User: How does an antibody grip a mixed surface of helix and strand, where small polar side chains and exposed backbone lie beside charged groups? That is the problem posed by a heavy metal transport/detoxification protein from Acrocarpospora, possibly just one domain of it.

Target: MTTHAYVVQGMHCQNCVATLTGKVSQVPGVSGVDIDLPTGRMEITGADPVVDAAIRQIIEESGYTLT

Starting antibody Fv: VH: DVKLVESGGGLVKLGGSLKLSCAASGFTFSDFWMSWVRQTPEKRLELVAVITQRGFTKYYPDTVKGRFTISRDNAQNTLYLQMSSLKSEDTALYYCARISIAMGFAMDYWGQGTTLTVSS VL: DVVMTQTPLSLPVSLGDQASISCRSSQSLDDSDGPPSPHWYLQKPGQSPKLLIYKISNRFSGVPDRFSGSGSGTDFTLKISRVEAEDLGVYFCSQSSVETSTFGGGTKLEIK

The two are predicted to dock like this:
Amino acid sequence: MTTHAYVVQGMHCQNCVATLTGKVSQVPGVSGVDIDLPTGRMEITGADPVVDAAIRQIIEESGYTLT
Amino acid sequence: DVKLVESGGGLVKLGGSLKLSCAASGFTFSDFWMSWVRQTPEKRLELVAVITQRGFTKYYPDTVKGRFTISRDNAQNTLYLQMSSLKSEDTALYYCARISIAMGFAMDYWGQGTTLTVSS
Amino acid sequence: DVVMTQTPLSLPVSLGDQASISCRSSQSLDDSDGPPSPHWYLQKPGQSPKLLIYKISNRFSGVPDRFSGSGSGTDFTLKISRVEAEDLGVYFCSQSSVETSTFGGGTKLEIK
Repeated sequence: MTTHAYVVQGMHCQNCVATLTGKVSQVPGVSGVDIDLPTGRMEITGADPVVDAAIRQIIEESGYTLT
Repeated sequence: DVKLVESGGGLVKLGGSLKLSCAASGFTFSDFWMSWVRQTPEKRLELVAVITQRGFTKYYPDTVKGRFTISRDNAQNTLYLQMSSLKSEDTALYYCARISIAMGFAMDYWGQGTTLTVSS
Repeated sequence: DVVMTQTPLSLPVSLGDQASISCRSSQSLDDSDGPPSPHWYLQKPGQSPKLLIYKISNRFSGVPDRFSGSGSGTDFTLKISRVEAEDLGVYFCSQSSVETSTFGGGTKLEIK
């Protein structure tokens, strides 16, 4: 299992974190999700480059921006 | 083999404080969300706290919010529950449980529990 | 919070019977962005709970195929096709689809 980090912009509340966590948790191969609301840092455990594309798509479809 | 061992329970007076520990082994502790679940004397199960793998996010039901703090030490493979302002309704058997995100946040392994009794 | 209501509270059976346990949620579990639930746990006498079924219908590792889960929306069922002595204990459903996880009140499966 590996950990991948993302910086997500546009999240402003715990409901946003909960929603994104729920969506990302359903990507095949994901075993861990941790989002730090103040910084926008999201750590995903279990993802690889193929899973990375699915994560990025979910973030963008949710209306957030990656840096 | 996944193993979770709770400790630190005991008898505490109303308004008191106590810290529970859970020693984890048999898996990569830092990869998993962890939880505390309590079983009341009436045998009801209640979620008490959840912590993400790095501890960036913690969740509490309203019944304990502000009184309980979940934490973890990933270097020591240990989960904690700091309890304060204890009430009689906090009397319960406290379980440490591992959360599997892949299984829809099911609690796939549980410890044997440690008992908290709150007395007047 | 989502209330999970289990029926019956006690289910007396003879060995070899079919058993059916109901779990009803106070709101639809299909309407959330979270993963499917409920999950089912068995607590045998003197033991901690053990995961039995996850995400409505998936058996956890080592769970015999006489156990099956089903349902959608607000109504969910655990079935045991032929009850064995090792199946006795208290069954709990729990939801993790909407906000903080909540548990049903339990159903005690016991011998008549």

Advisor: Nothing here is measured in a lab; every structure and outcome comes from a computer prediction of the interface. Numbering is sequential along each chain, with no antibody scheme. Antibody residues are marked heavy or light, and the rest are the target's. Each design is compared with the template, the best one so far.

User: Heavy I101, in CDR-H3, rests against target S25, S31, G32 and V33. Is I101Y bad news for predicted binding?

Advisor: Yes, it suffers badly, and no reliable pose emerges. Tyrosine is probably too large for this spot between helix and strand. The starting design remains the template.

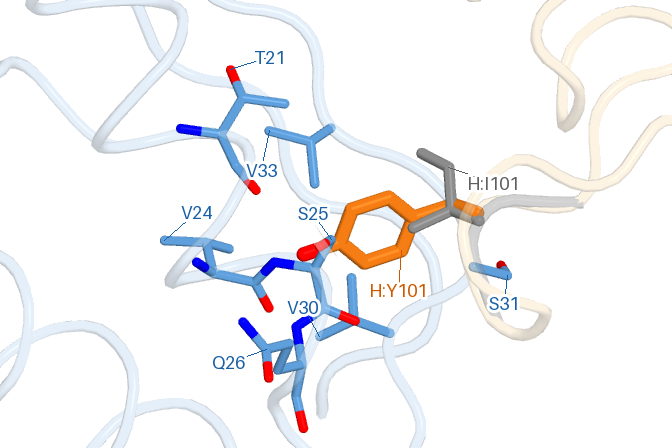
Heavy I101Y laid onto the earlier pose near target S25, S31 and V33, with the old side chain gray, the new one orange and target residues blue. Only one of the repeated predictions is pictured each time, with dashes for its possible hydrogen bonds; the text goes by what most predictions agree on, which may be fewer bonds.

User: In CDR-H2, the backbone of heavy G55 hydrogen-bonds to D34, while heavy F105 in CDR-H3 leans on S25. With G55K and F105L together, is the predicted hold any different?

Advisor: Yes, much of it is lost, and the template stays. The complex is too uncertain to read, and neither change can be blamed individually.

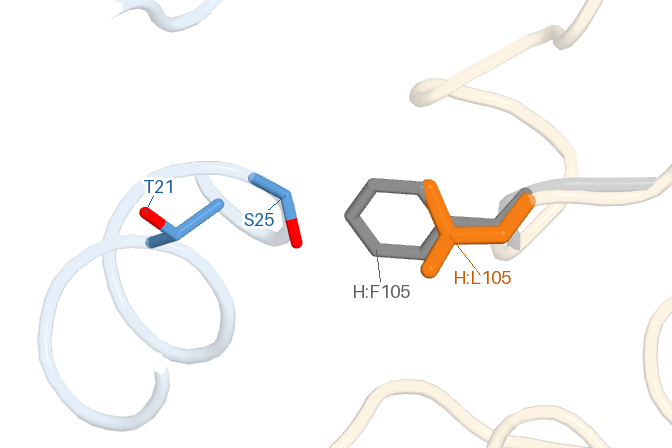
Heavy F105L laid onto the earlier pose, beside target T21 and S25.

User: Heavy T52 touches D34 and hydrogen-bonds to it. Does T52N strengthen or weaken the modelled complex?

Advisor: It weakens it greatly, leaving no dependable pose. Asparagine can also donate hydrogen bonds, so the trouble may be its longer, unbranched shape. The template stands.

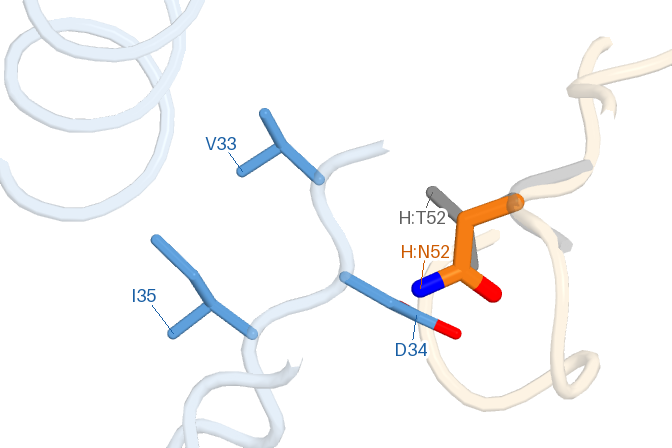
Heavy T52N laid onto the earlier pose, near target V33, D34 and I35.

User: Back to heavy F105, against S25. Is F105D a stronger or weaker predicted binder than the template?

Advisor: Far weaker, so it is dropped. Its placement is unresolved, but a small charged group is plausibly a poor substitute for a broad ring covering the helix.

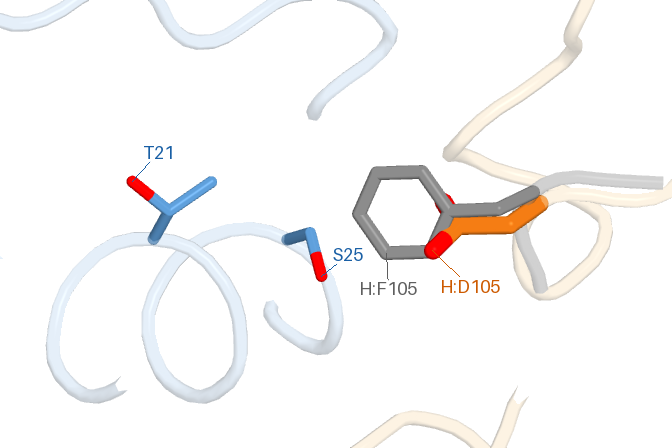
Heavy F105D with target T21 and S25.

User: Heavy F56 lies across D34, I35, D36, R41 and E43, with a backbone hydrogen bond to D34. Is F56P bad news?

Advisor: Yes, predicted binding suffers, and the template stays. No trustworthy pose results. Proline lacks both the aromatic ring and a backbone NH, and either loss could matter.

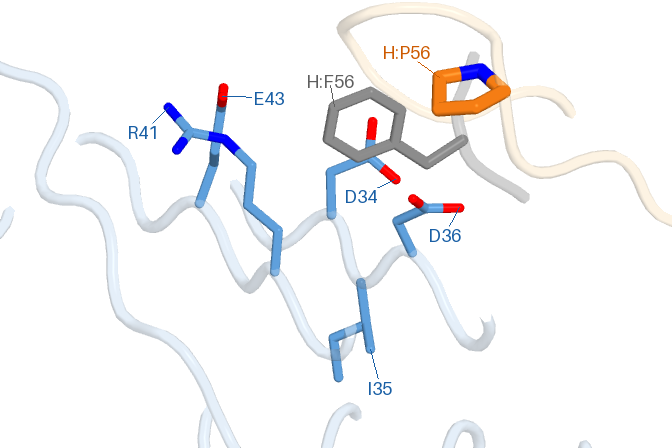
Heavy F56P laid onto the earlier pose, by target D34, D36 and R41.

User: If we swap in heavy F56H over that same patch, does the binder hold on any differently?

Advisor: Yes, it is predicted to hold on better, and becomes the template. Histidine touches D34 and D36 and hydrogen-bonds to D34, so a polar ring may suit these acids. Elsewhere, heavy R54 settles against D34 and light V98 against A18 and T21, while heavy I101 leaves V33 and light D33 leaves T19.

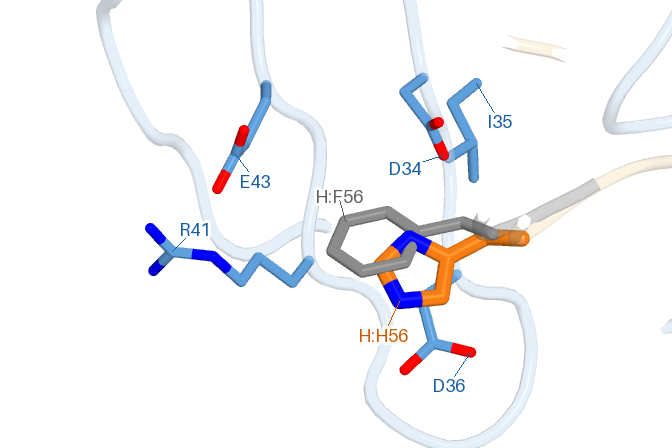
Heavy F56H with target D34, D36 and R41.

User: Heavy Q53 sits against G32 and D34. Does Q53L strengthen or weaken the complex?

Advisor: It weakens it sharply in the prediction, with no settled pose. Leucine cannot hydrogen-bond through its side chain, a likely drawback beside this polar strand. We keep the template.

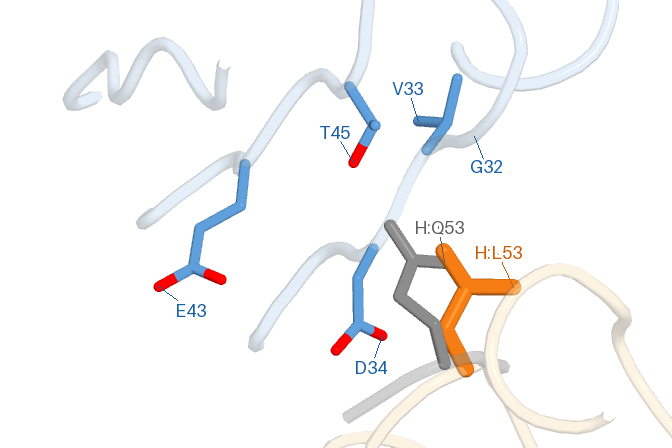
Heavy Q53L near target G32, D34 and T45.

User: Heavy R54 touches D34, bonds to it through its backbone, and forms a salt bridge with E43. Heavy T57 hydrogen-bonds to the I35 backbone. Is R54P with T57S stronger or weaker?

Advisor: It is predicted to be much weaker, and is discarded. The pose is unreliable. Proline removes the charge and backbone NH, whereas serine keeps a hydroxyl, but their effects cannot be separated.

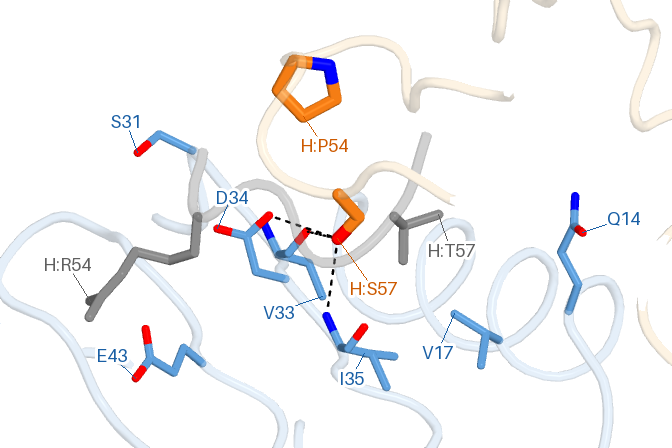
Heavy R54P and T57S near target D34, I35 and E43.

User: Is heavy F105I, again replacing the ring on S25, bad news?

Advisor: Yes, predicted binding falls steeply, with no credible pose, and the template stays. Hydrophobicity alone seems insufficient; phenylalanine's shape may matter.

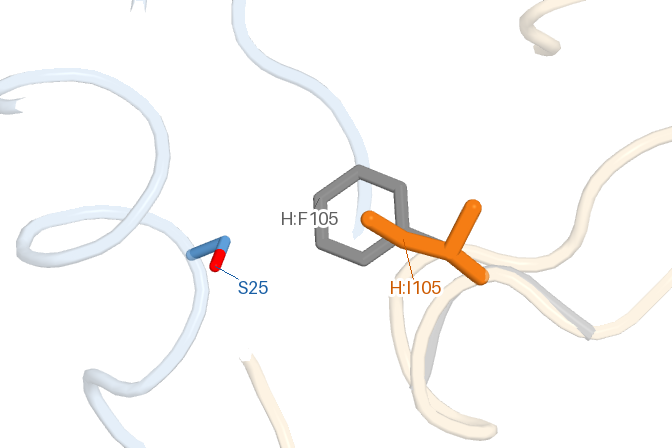
Heavy F105I laid onto the earlier pose, beside target S25.

User: Heavy I101 now touches S25, S31 and G32. Does I101H change the hold?

Advisor: Not really; the prediction is about the same, so the template stays. Histidine keeps those neighbors and adds a hydrogen bond to the S31 backbone. That bond may merely repay the cost of shedding water.

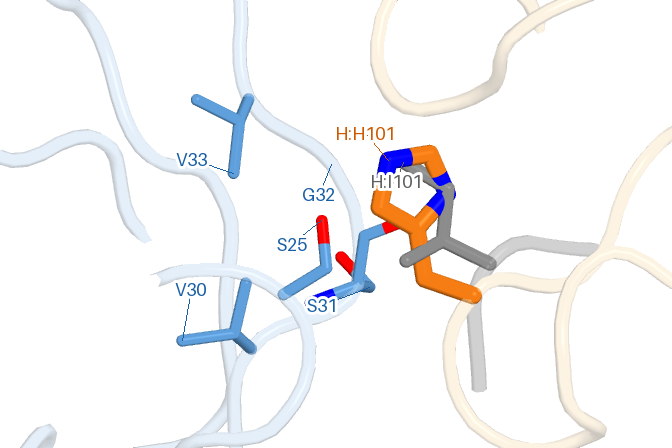
Heavy I101H with target S25, S31 and G32.

User: Against those same residues, does heavy I101V strengthen or weaken the complex?

Advisor: It strengthens the modelled complex and becomes the template. Valine keeps the same partners, and heavy Q53 gains a hydrogen bond to T45. A smaller side chain may let the loops seat better, which also fits tyrosine's result.

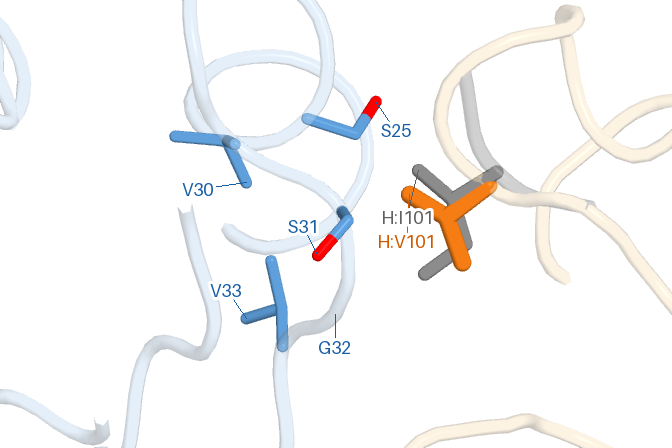
Heavy I101V with target S25, S31 and G32.

User: Heavy A102 only grazes V30 and S31, and heavy F105 still meets S25. Is A102V with F105Y stronger or weaker than the template?

Advisor: Far weaker by prediction, so it is set aside. No clear pose forms. Both changes add bulk, and either might crowd the interface.

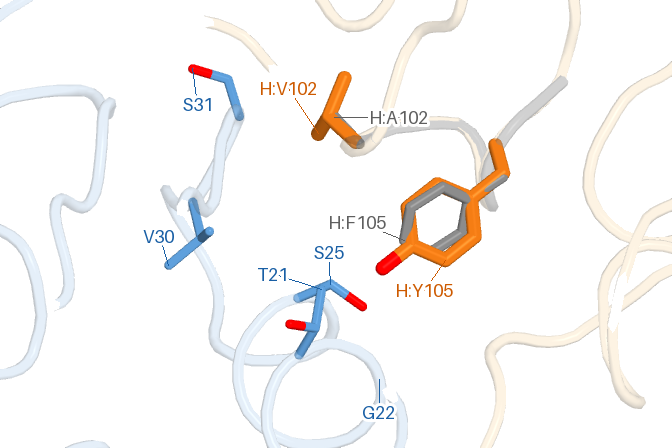
Heavy A102V and F105Y laid onto the earlier pose, near target S25, V30 and S31.

User: Heavy Q53 touches G32 and D34 and bonds to T45. Is Q53N bad news?

Advisor: Yes, computed binding suffers, and the template stays. Asparagine just brushes V33, D34 and T45, losing the hydrogen bond, although light D33 gains contact with K23. Together with leucine, this suggests a need for both polarity and reach.

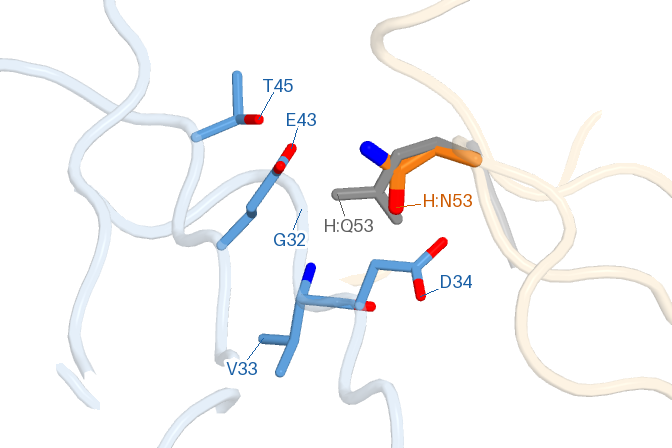
Heavy Q53N with target V33, D34 and T45.

User: Heavy D31, in CDR-H1, rests on T45. With D31N, does the binder hold on differently?

Advisor: Yes, its predicted hold is far poorer, and we keep the template. Asparagine still touches T45, and heavy W33 and Q53 gain contact with V33. The lost charge may matter, but these contacts do not explain the drop.

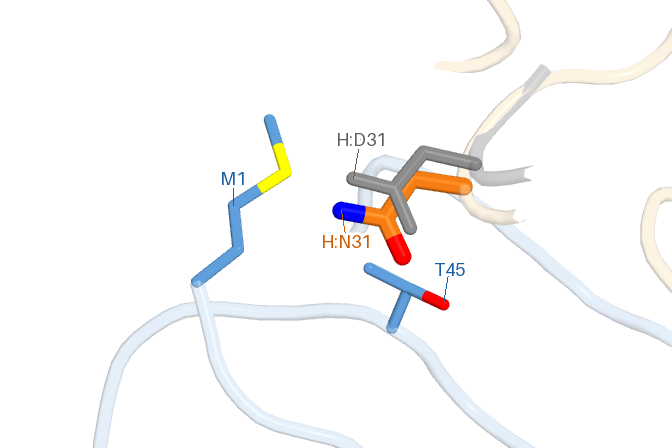
Heavy D31N with target M1 and T45.

User: Heavy G55 has its backbone bond to D34, and light E99, in CDR-L3, touches A18. Do heavy G55F and light E99R together strengthen or weaken the complex?

Advisor: They strengthen it greatly in the prediction, giving a new template. Heavy F55 keeps the backbone bond and covers D34, I35, D36, R41 and E43, the patch heavy F56 originally occupied. Light R99 still touches A18 and hydrogen-bonds to N15.

Heavy Q53 also bonds to the V33 backbone, heavy A102 meets S31, and the light S32 backbone bonds to Q26. Heavy T52 and R54 lose packing against D34, as does heavy Q53 against G32. Broader strand coverage and arginine's reach may both help, but neither is tested alone.

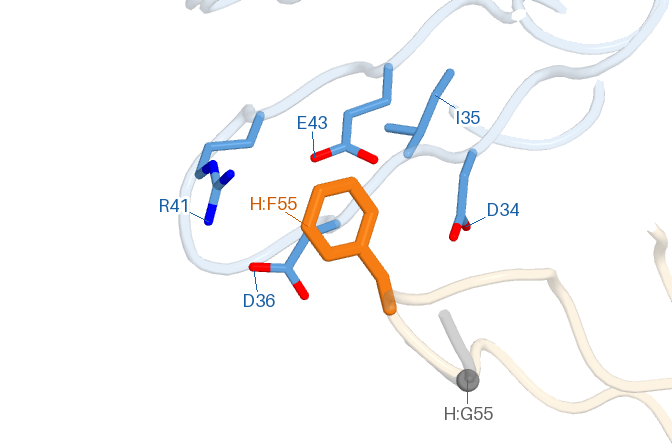
Heavy G55F with the old binder laid onto the new pose, by target D34, I35, D36, R41 and E43.

User: Heavy T52 still hydrogen-bonds to D34. Is T52V stronger or weaker?

Advisor: Neither; it is predicted to be about on par, so threonine stays. Valine touches D34 without bonding, while light S32 and P36 lose their contacts with Q26. Given asparagine's result on an earlier template, a compact branched shape seems to matter more than the hydroxyl.

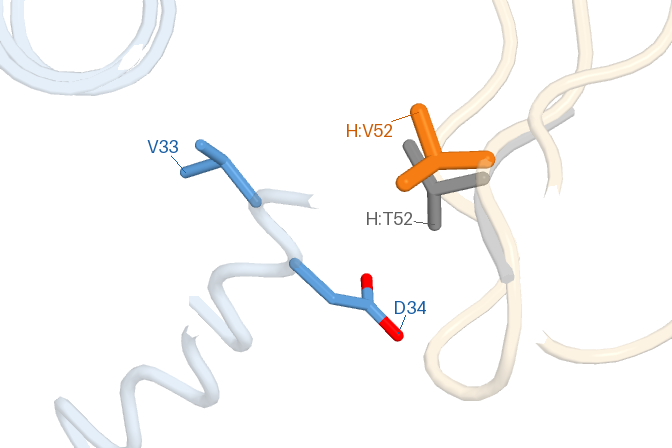
Heavy T52V with target V33 and D34.

User: Which design is best overall, and what does this target want?

Advisor: The best carries heavy G55F, F56H and I101V with light E99R. It has a confidently modelled interface and is predicted to bind far better than the start.

Final design: VH: DVKLVESGGGLVKLGGSLKLSCAASGFTFSDFWMSWVRQTPEKRLELVAVITQRFHTKYYPDTVKGRFTISRDNAQNTLYLQMSSLKSEDTALYYCARISVAMGFAMDYWGQGTTLTVSS VL: DVVMTQTPLSLPVSLGDQASISCRSSQSLDDSDGPPSPHWYLQKPGQSPKLLIYKISNRFSGVPDRFSGSGSGTDFTLKISRVEAEDLGVYFCSQSSVRTSTFGGGTKLEIK

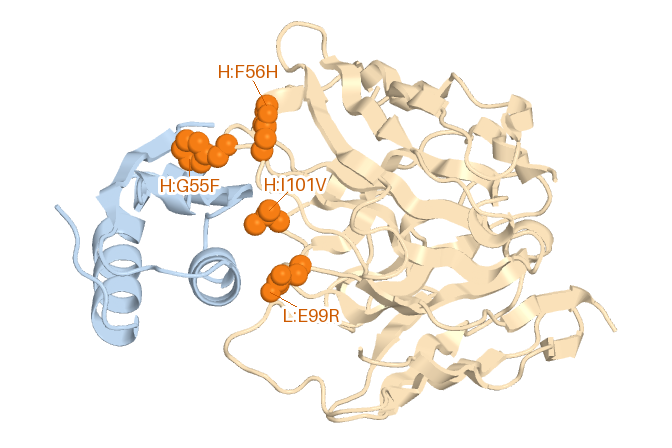
The final complex, with the target pale blue, the binder pale orange and changed side chains as orange spheres.

The predictions favor a CDR-H2 that grips the strand around target D34. That means a compact branched residue at heavy 52, glutamine's polar reach at 53, arginine at 54 facing E43, and phenylalanine at 55 covering the strand. Histidine at heavy 56 helps when introduced, though it is not among the final contacts. Heavy W33 and T57 bond to the strand's backbone, but neither is tested alone.

Around target S25, they favor small valine at heavy 101 and phenylalanine at 105. The light chain holds the helix, with CDR-L1 at K23 and Q26, and V98 and R99 around N15, A18 and T21. The support for heavy F55 and light R99 applies only to the pair.

The predictions argue against proline at heavy 56, asparagine at heavy 31 or 52, a shorter or nonpolar residue at heavy 53, and tyrosine at heavy 101. Every design that replaces heavy F105 also fares far worse.